Biochemist: The target is an IraD/Gp25-like domain-containing protein from Novispirillaceae, with this sequence: MAGMDASTGLLLGGVAHIRQSVTDILMTPLGSLLWRPDYGSLIPGALDRPMTPDFVSWVAHEAAIRLRRWEDRWTLRRSVPLVSRQGQLVLTLEGTLTDTGQLYVFDVQVKA

The starting design is a 69-residue minibinder: SLKAQLIASTEQLIARAEREGASPEEIKRLRELLERFKSMDIPDHEGVLPGPELPSIEFLENILRNLEQ

Where does it sit?

Structural biologist: Along the target's strands, where charged Arg77, Arg78, Glu94 and Asp107 lie among Val80, Leu82, Thr92, Leu103 and Val105. The binder meets them with a long loop and its third helix. Every structure and outcome here is a computational prediction, not an experimental observation.

Biochemist: What happens in the first trial, with tyrosines in place of the binder's Phe59 and Asn66?

Structural biologist: The modelled interface deteriorates sharply, leaving no reliable pose. In the parent, the best design so far, Phe59 rests against the target's Arg78, Ser79, Val80, Thr92, Leu93 and Glu94, while Asn66 hydrogen-bonds to Thr92 and Asp107. Either an added hydroxyl or a bulky ring might disrupt that fit.

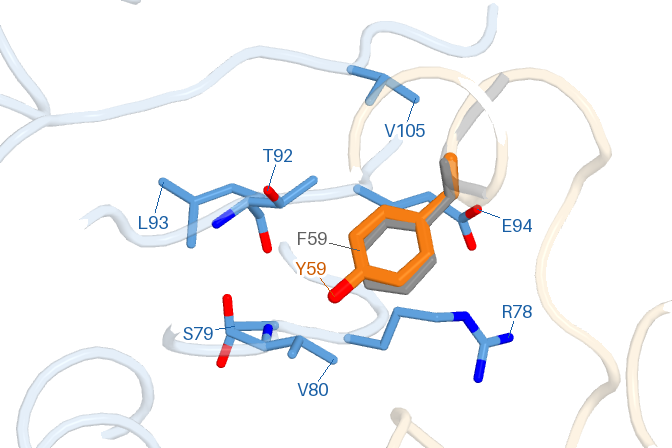
Tyrosine in place of Phe59, overlaid on the parent's pose near Val80, Thr92 and Glu94, with the old side chain gray, the new orange and target residues blue. Throughout, dashed lines are the polar contacts of just the one model drawn; some don't hold up in repeat predictions, and the text doesn't count them.

Biochemist: And isoleucine in place of Leu49, with arginine in place of Leu67?

Structural biologist: The modelled interaction gets much weaker, and no placement is trustworthy. Leu49, in the loop, only grazes the target's Val80, whereas Leu67, in the third helix, lies against its Leu82. Putting a charge at that hydrophobic contact may be costly, though the changes aren't tested separately.

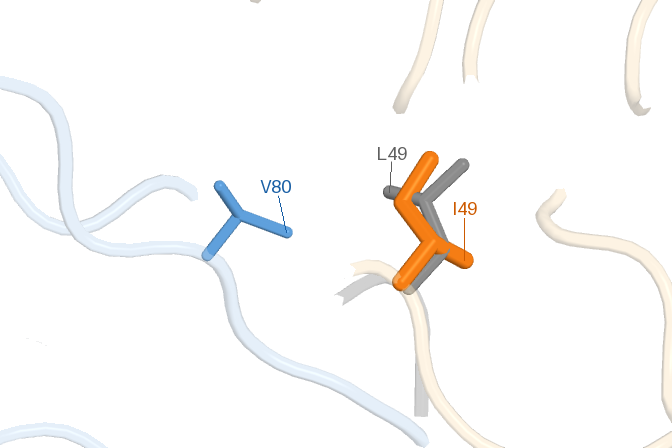
Isoleucine in place of Leu49, overlaid on the parent's pose beside Val80.

Biochemist: What about glycine in place of Leu49 and serine in place of Glu53?

Structural biologist: The modelled interface deteriorates severely, with no dependable pose. The loop's Glu53 forms a salt bridge with the target's Arg77 and a backbone hydrogen bond to Arg78. Serine cannot supply the charge, and glycine may loosen the loop.

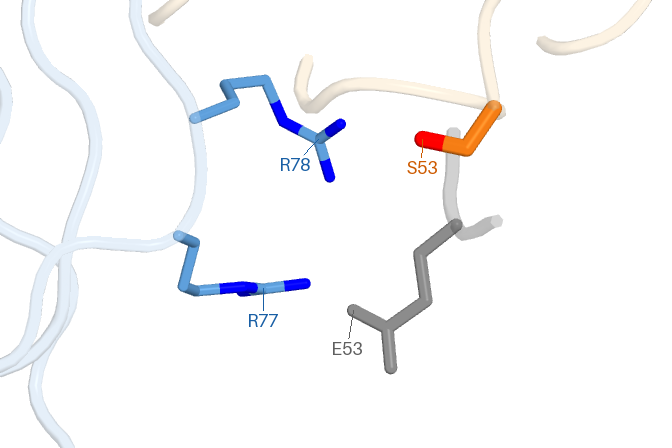
Serine in place of Glu53, overlaid on the parent's pose near Arg77 and Arg78.

Biochemist: Tyrosine in place of Asn62, in the third helix?

Structural biologist: The modelled interaction gets weaker. Asparagine touches the target's Val105, and tyrosine also reaches Thr92, Phe106 and Asp107. The broader contact doesn't explain the decline, but it shows that covering more surface need not help.

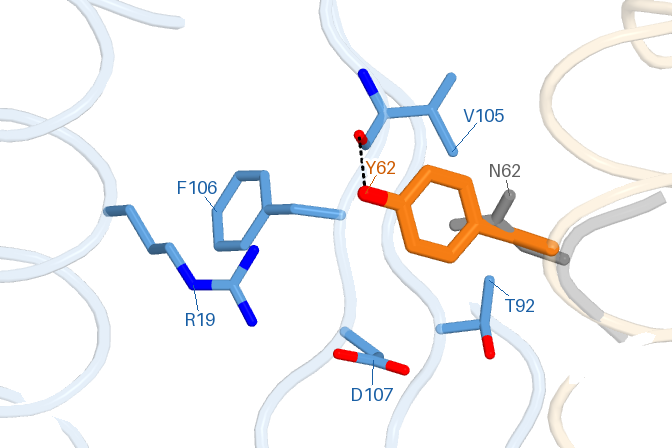
Tyrosine in place of Asn62, with Thr92, Val105, Phe106 and Asp107.

Biochemist: How does aspartate in place of Pro55 fare, together with methionine in place of Phe59?

Structural biologist: There is a large deterioration in the modelled interface, and the pose is uncertain. Pro55 leans on the target's Arg78 and probably stiffens the loop, while methionine lacks the flat ring that Phe59 lays across the strands. Either loss could matter, so the starting design remains the parent.

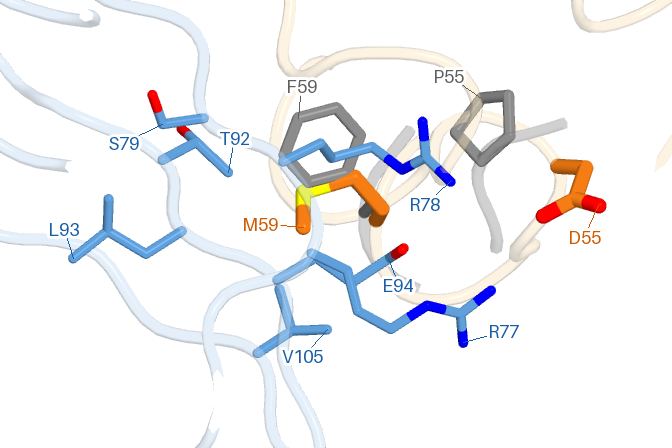
Methionine in place of Phe59 and aspartate in place of Pro55, overlaid on the parent's pose near Arg78, Thr92 and Glu94.

Biochemist: And aspartate in place of Leu49, alone?

Structural biologist: The modelled interaction gets stronger. Leucine's glancing contact with Val80 gives way to a salt bridge with the target's Arg78, and the binder's neighboring Val48 settles against Ala60 and His61 on a target helix. A carboxylate apparently makes better use of this spot beside an arginine. The change is carried forward.

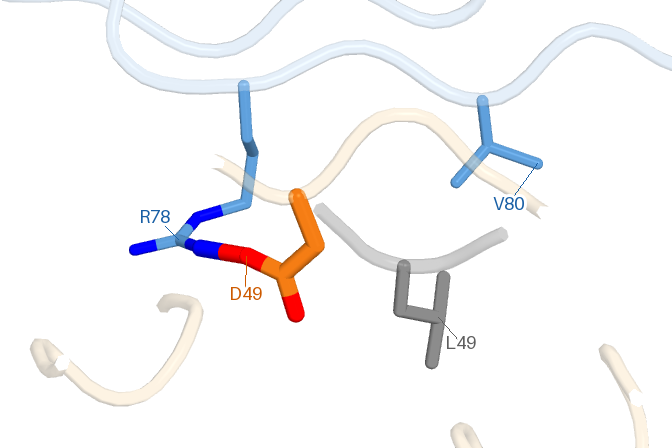
Aspartate in place of Leu49, with Arg78 and Val80.

Biochemist: On that parent, serine in place of Gly51 and aspartate in place of Glu53?

Structural biologist: The modelled interface improves, and both changes stay. Gly51 has no lasting contact, while serine brushes the target's Arg77 and Arg78. Asp53 preserves the salt bridge to Arg77 and the backbone hydrogen bond to Arg78. The contacts differ little; perhaps serine and the shorter acid make the loop less mobile.

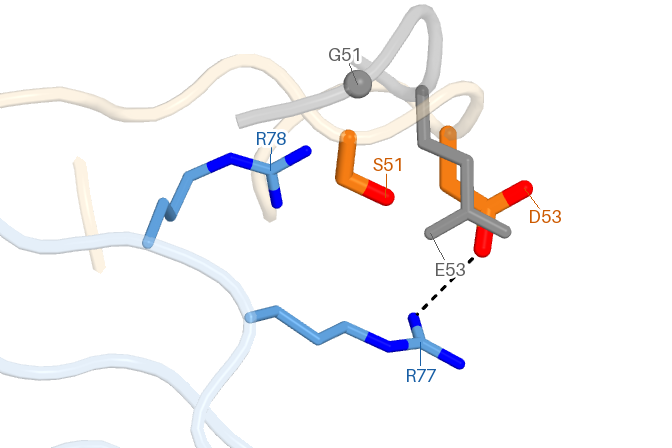
Aspartate in place of Glu53 and serine in place of Gly51, with Arg77 and Arg78.

Biochemist: What do tyrosine in place of Gln5 and leucine in place of Pro50 do?

Structural biologist: Together they make the modelled interaction stronger, giving a new parent. Neither old residue holds a steady contact by this stage. Tyr5 reaches from the first helix to hydrogen-bond with the target's Arg78. Leu50 nestles against Leu76 and pairs its backbone with that of Arg77, and the binder's Ser51 now rests on Arg77. Leucine has the backbone NH that proline lacks, which may help, but the credit can't be divided.

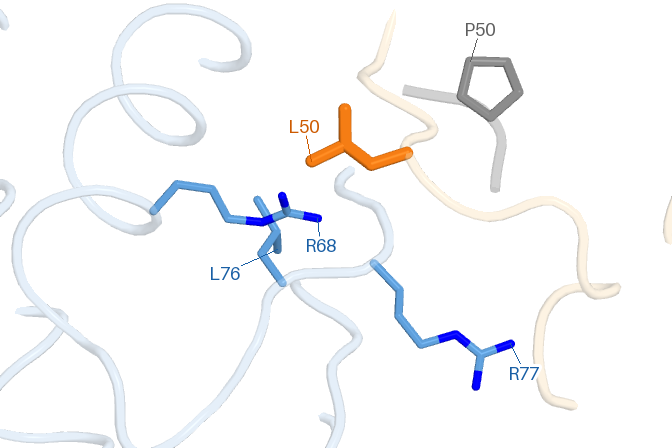
Leucine in place of Pro50, with the old binder overlaid on the new pose near Arg68, Leu76 and Arg77.

Biochemist: Then glutamate in place of Leu50, with alanine in place of Phe59?

Structural biologist: The modelled interaction gets far weaker. Glu50 keeps neither of leucine's contacts, and Ala59 merely skims the target's Thr92, Glu94 and Val105. The binder's Val48 also leaves the target helix, and its Leu2 leaves Val80. New hydrogen bonds from the loop to Arg78 apparently cannot offset so much lost hydrophobic packing.

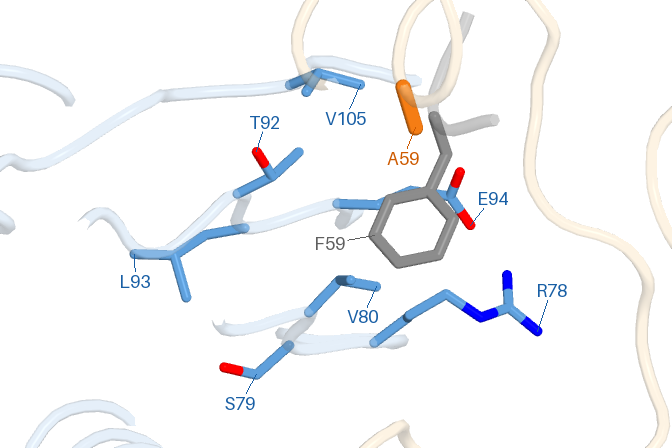
Alanine in place of Phe59, with Arg78, Val80, Thr92, Glu94 and Val105.

Biochemist: Glutamine in place of Leu2, in the first helix?

Structural biologist: The modelled interface is essentially unchanged. Contact with the target's Val80 is traded for a hydrogen bond to the backbone of Pro81, while the binder's His45 loses its own bond to that backbone. The exchange seems to even out, and the parent keeps leucine.

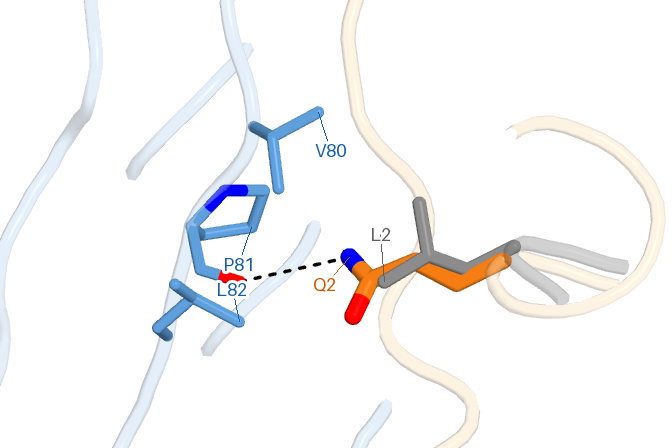
Glutamine in place of Leu2, with Val80, Pro81 and Leu82.

Biochemist: What about methionine in place of Leu50 and leucine in place of Asp53?

Structural biologist: The modelled interface deteriorates greatly, and the binder shifts position. Neither new residue holds the target, so the Leu76 contact, the Arg77 salt bridge and both positions' backbone bonds disappear. The binder's Ser56 also slips off Leu103, and Phe59 off Ser79. Removing the acid is a plausible cause, although methionine may contribute.

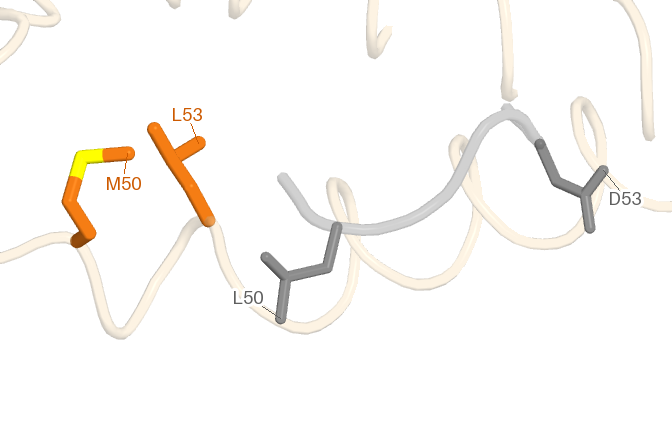
Methionine in place of Leu50 and leucine in place of Asp53, with the old binder overlaid on the new pose and no target residue close enough to draw.

Biochemist: Glutamine in place of Glu58, plus methionine in place of Gln69?

Structural biologist: The modelled interaction holds about level, so neither is kept. Gln58, in the third helix, touches the target's Val105 as glutamate does, suggesting the charge is dispensable. At the binder's tip, glutamine grazes Ser84 and Arg85, and methionine just Arg85.

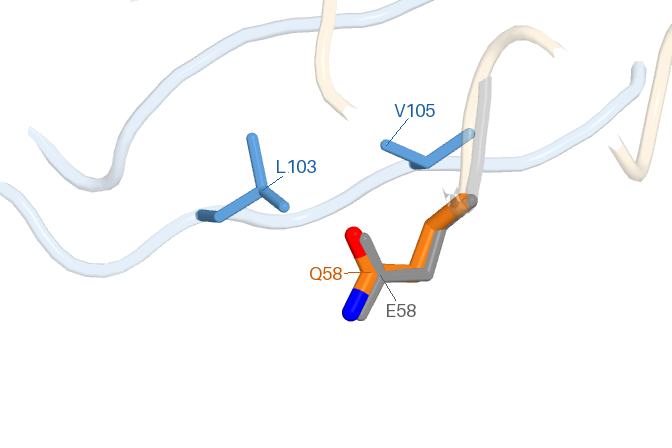
Glutamine in place of Glu58, with Leu103 and Val105.

Biochemist: And threonine in place of Val48, with tyrosine in place of Glu58?

Structural biologist: The modelled interface shows little change, and the parent stands. Thr48 swaps valine's packing against Ala60 and His61 for a hydrogen bond to His61's backbone, while retaining its backbone pairing with the target's Ser79. Tyr58 contacts Leu103 instead of Val105, and the binder's Leu50 picks up Arg68. Threonine's similarity to valine in shape may explain why it is tolerated.

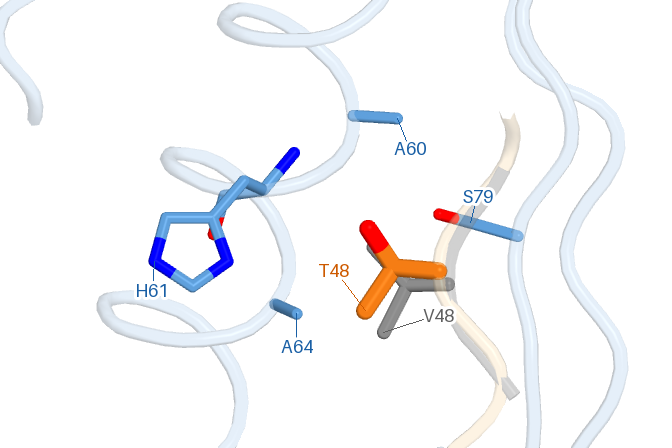
Threonine in place of Val48, with Ala60, His61, Ala64 and Ser79.

Biochemist: How about phenylalanine in place of Val48?

Structural biologist: That makes the modelled interaction weaker. Phe48 keeps valine's contacts and extends to the target's Ala64, but the binder's Leu54 loses its backbone hydrogen bond to Arg77, and Glu58 loses Val105. Although Leu50 gains packing against Arg77, the large ring may nudge the rest of the loop out of line.

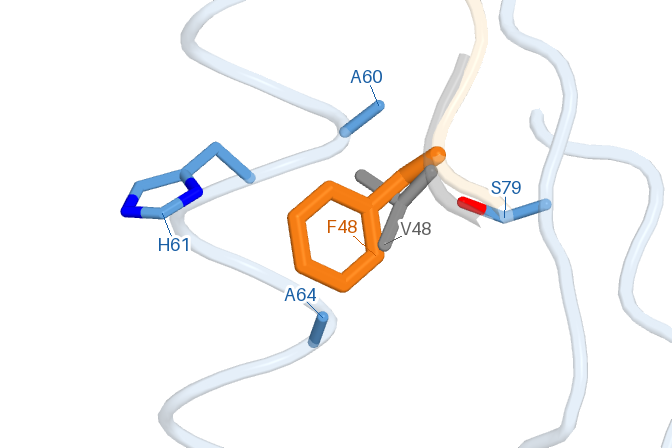
Phenylalanine in place of Val48, with Ala60, His61, Ala64 and Ser79.

Biochemist: Threonine in place of Ser56, and histidine in place of Arg65?

Structural biologist: The modelled interaction stays much the same, and the parent is retained. At the loop's end, Thr56 preserves serine's backbone and side-chain hydrogen bonds to the target's Glu94 and its contact with Leu103, adding some packing against Glu94. His65, in the third helix, gives up the salt bridge to Asp107. Either that bridge matters little or threonine compensates.

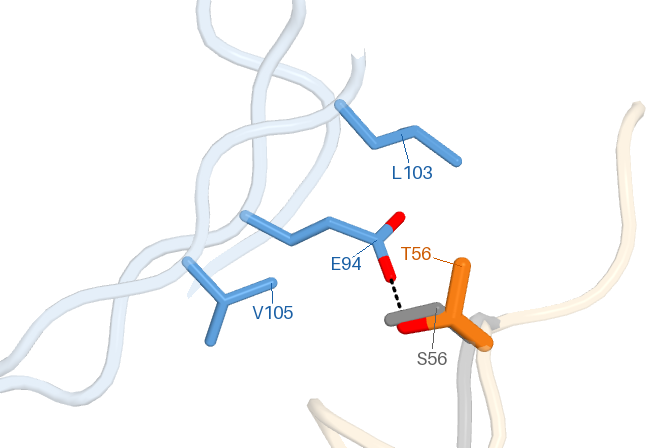
Threonine in place of Ser56, with Glu94, Leu103 and Val105.

Biochemist: And aspartate in place of Leu50, with tyrosine in place of Ser56?

Structural biologist: The modelled interface deteriorates steeply, with no credible pose. Aspartate is a poor substitute for leucine against the target's Leu76, and tyrosine probably cannot put its hydroxyl where serine's meets Glu94. The two effects can't be separated.

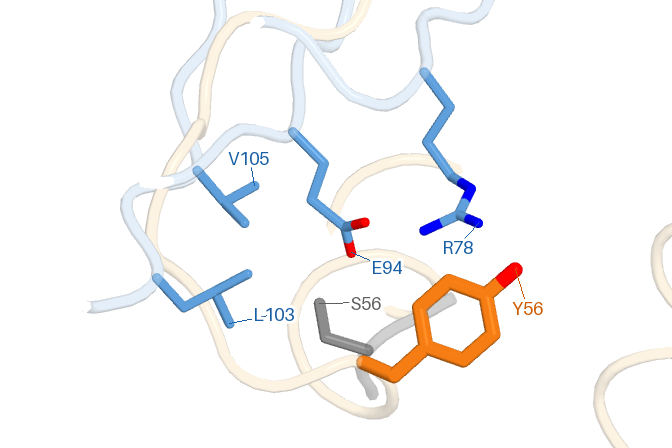
Tyrosine in place of Ser56, overlaid on the parent's pose near Arg78, Glu94, Leu103 and Val105.

Biochemist: Which design comes out best overall?

Structural biologist: The one carrying Tyr5, Asp49, Leu50, Ser51 and Asp53. Its modelled interaction is far stronger than the starting design's, and its interface is predicted with confidence. Its sequence is: SLKAYLIASTEQLIARAEREGASPEEIKRLRELLERFKSMDIPDHEGVDLSPDLPSIEFLENILRNLEQ

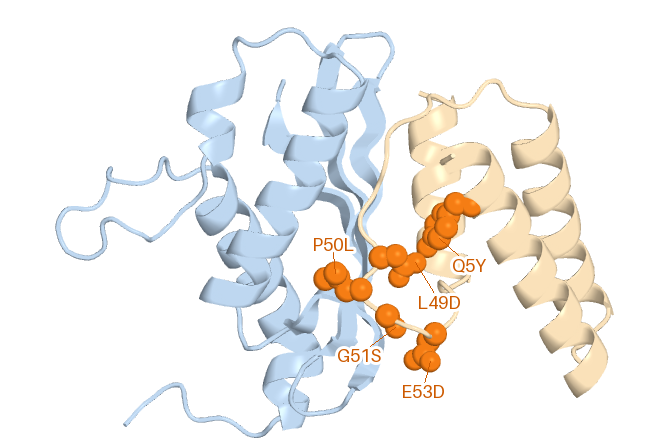
The whole final complex, with the target pale blue, the binder pale orange and side chains that differ from the start as orange spheres.

Biochemist: So what does this target want from a binder?

Structural biologist: The predictions favor a loop that pairs its backbone with the target's strand at Arg77 and Ser79, with acids at binder positions 49 and 53 meeting Arg78 and Arg77, and Tyr5 and Ser51 in support. They favor a compact valine or threonine at 48, leucine at 50 against Leu76, and a small hydroxyl side chain at 56 for Glu94. In the third helix, they favor keeping Phe59 across the strands, Asn66 by Thr92 and Asp107, and Leu67 on Leu82. Positions 2, 58, 65 and 69 look more forgiving.

They argue against bulky aromatics at 48 or 62. More tentatively, since these changes come only in pairs, they also argue against replacing Phe59, removing the acid at 53, putting an acid or methionine at 50, or placing a large ring at 56.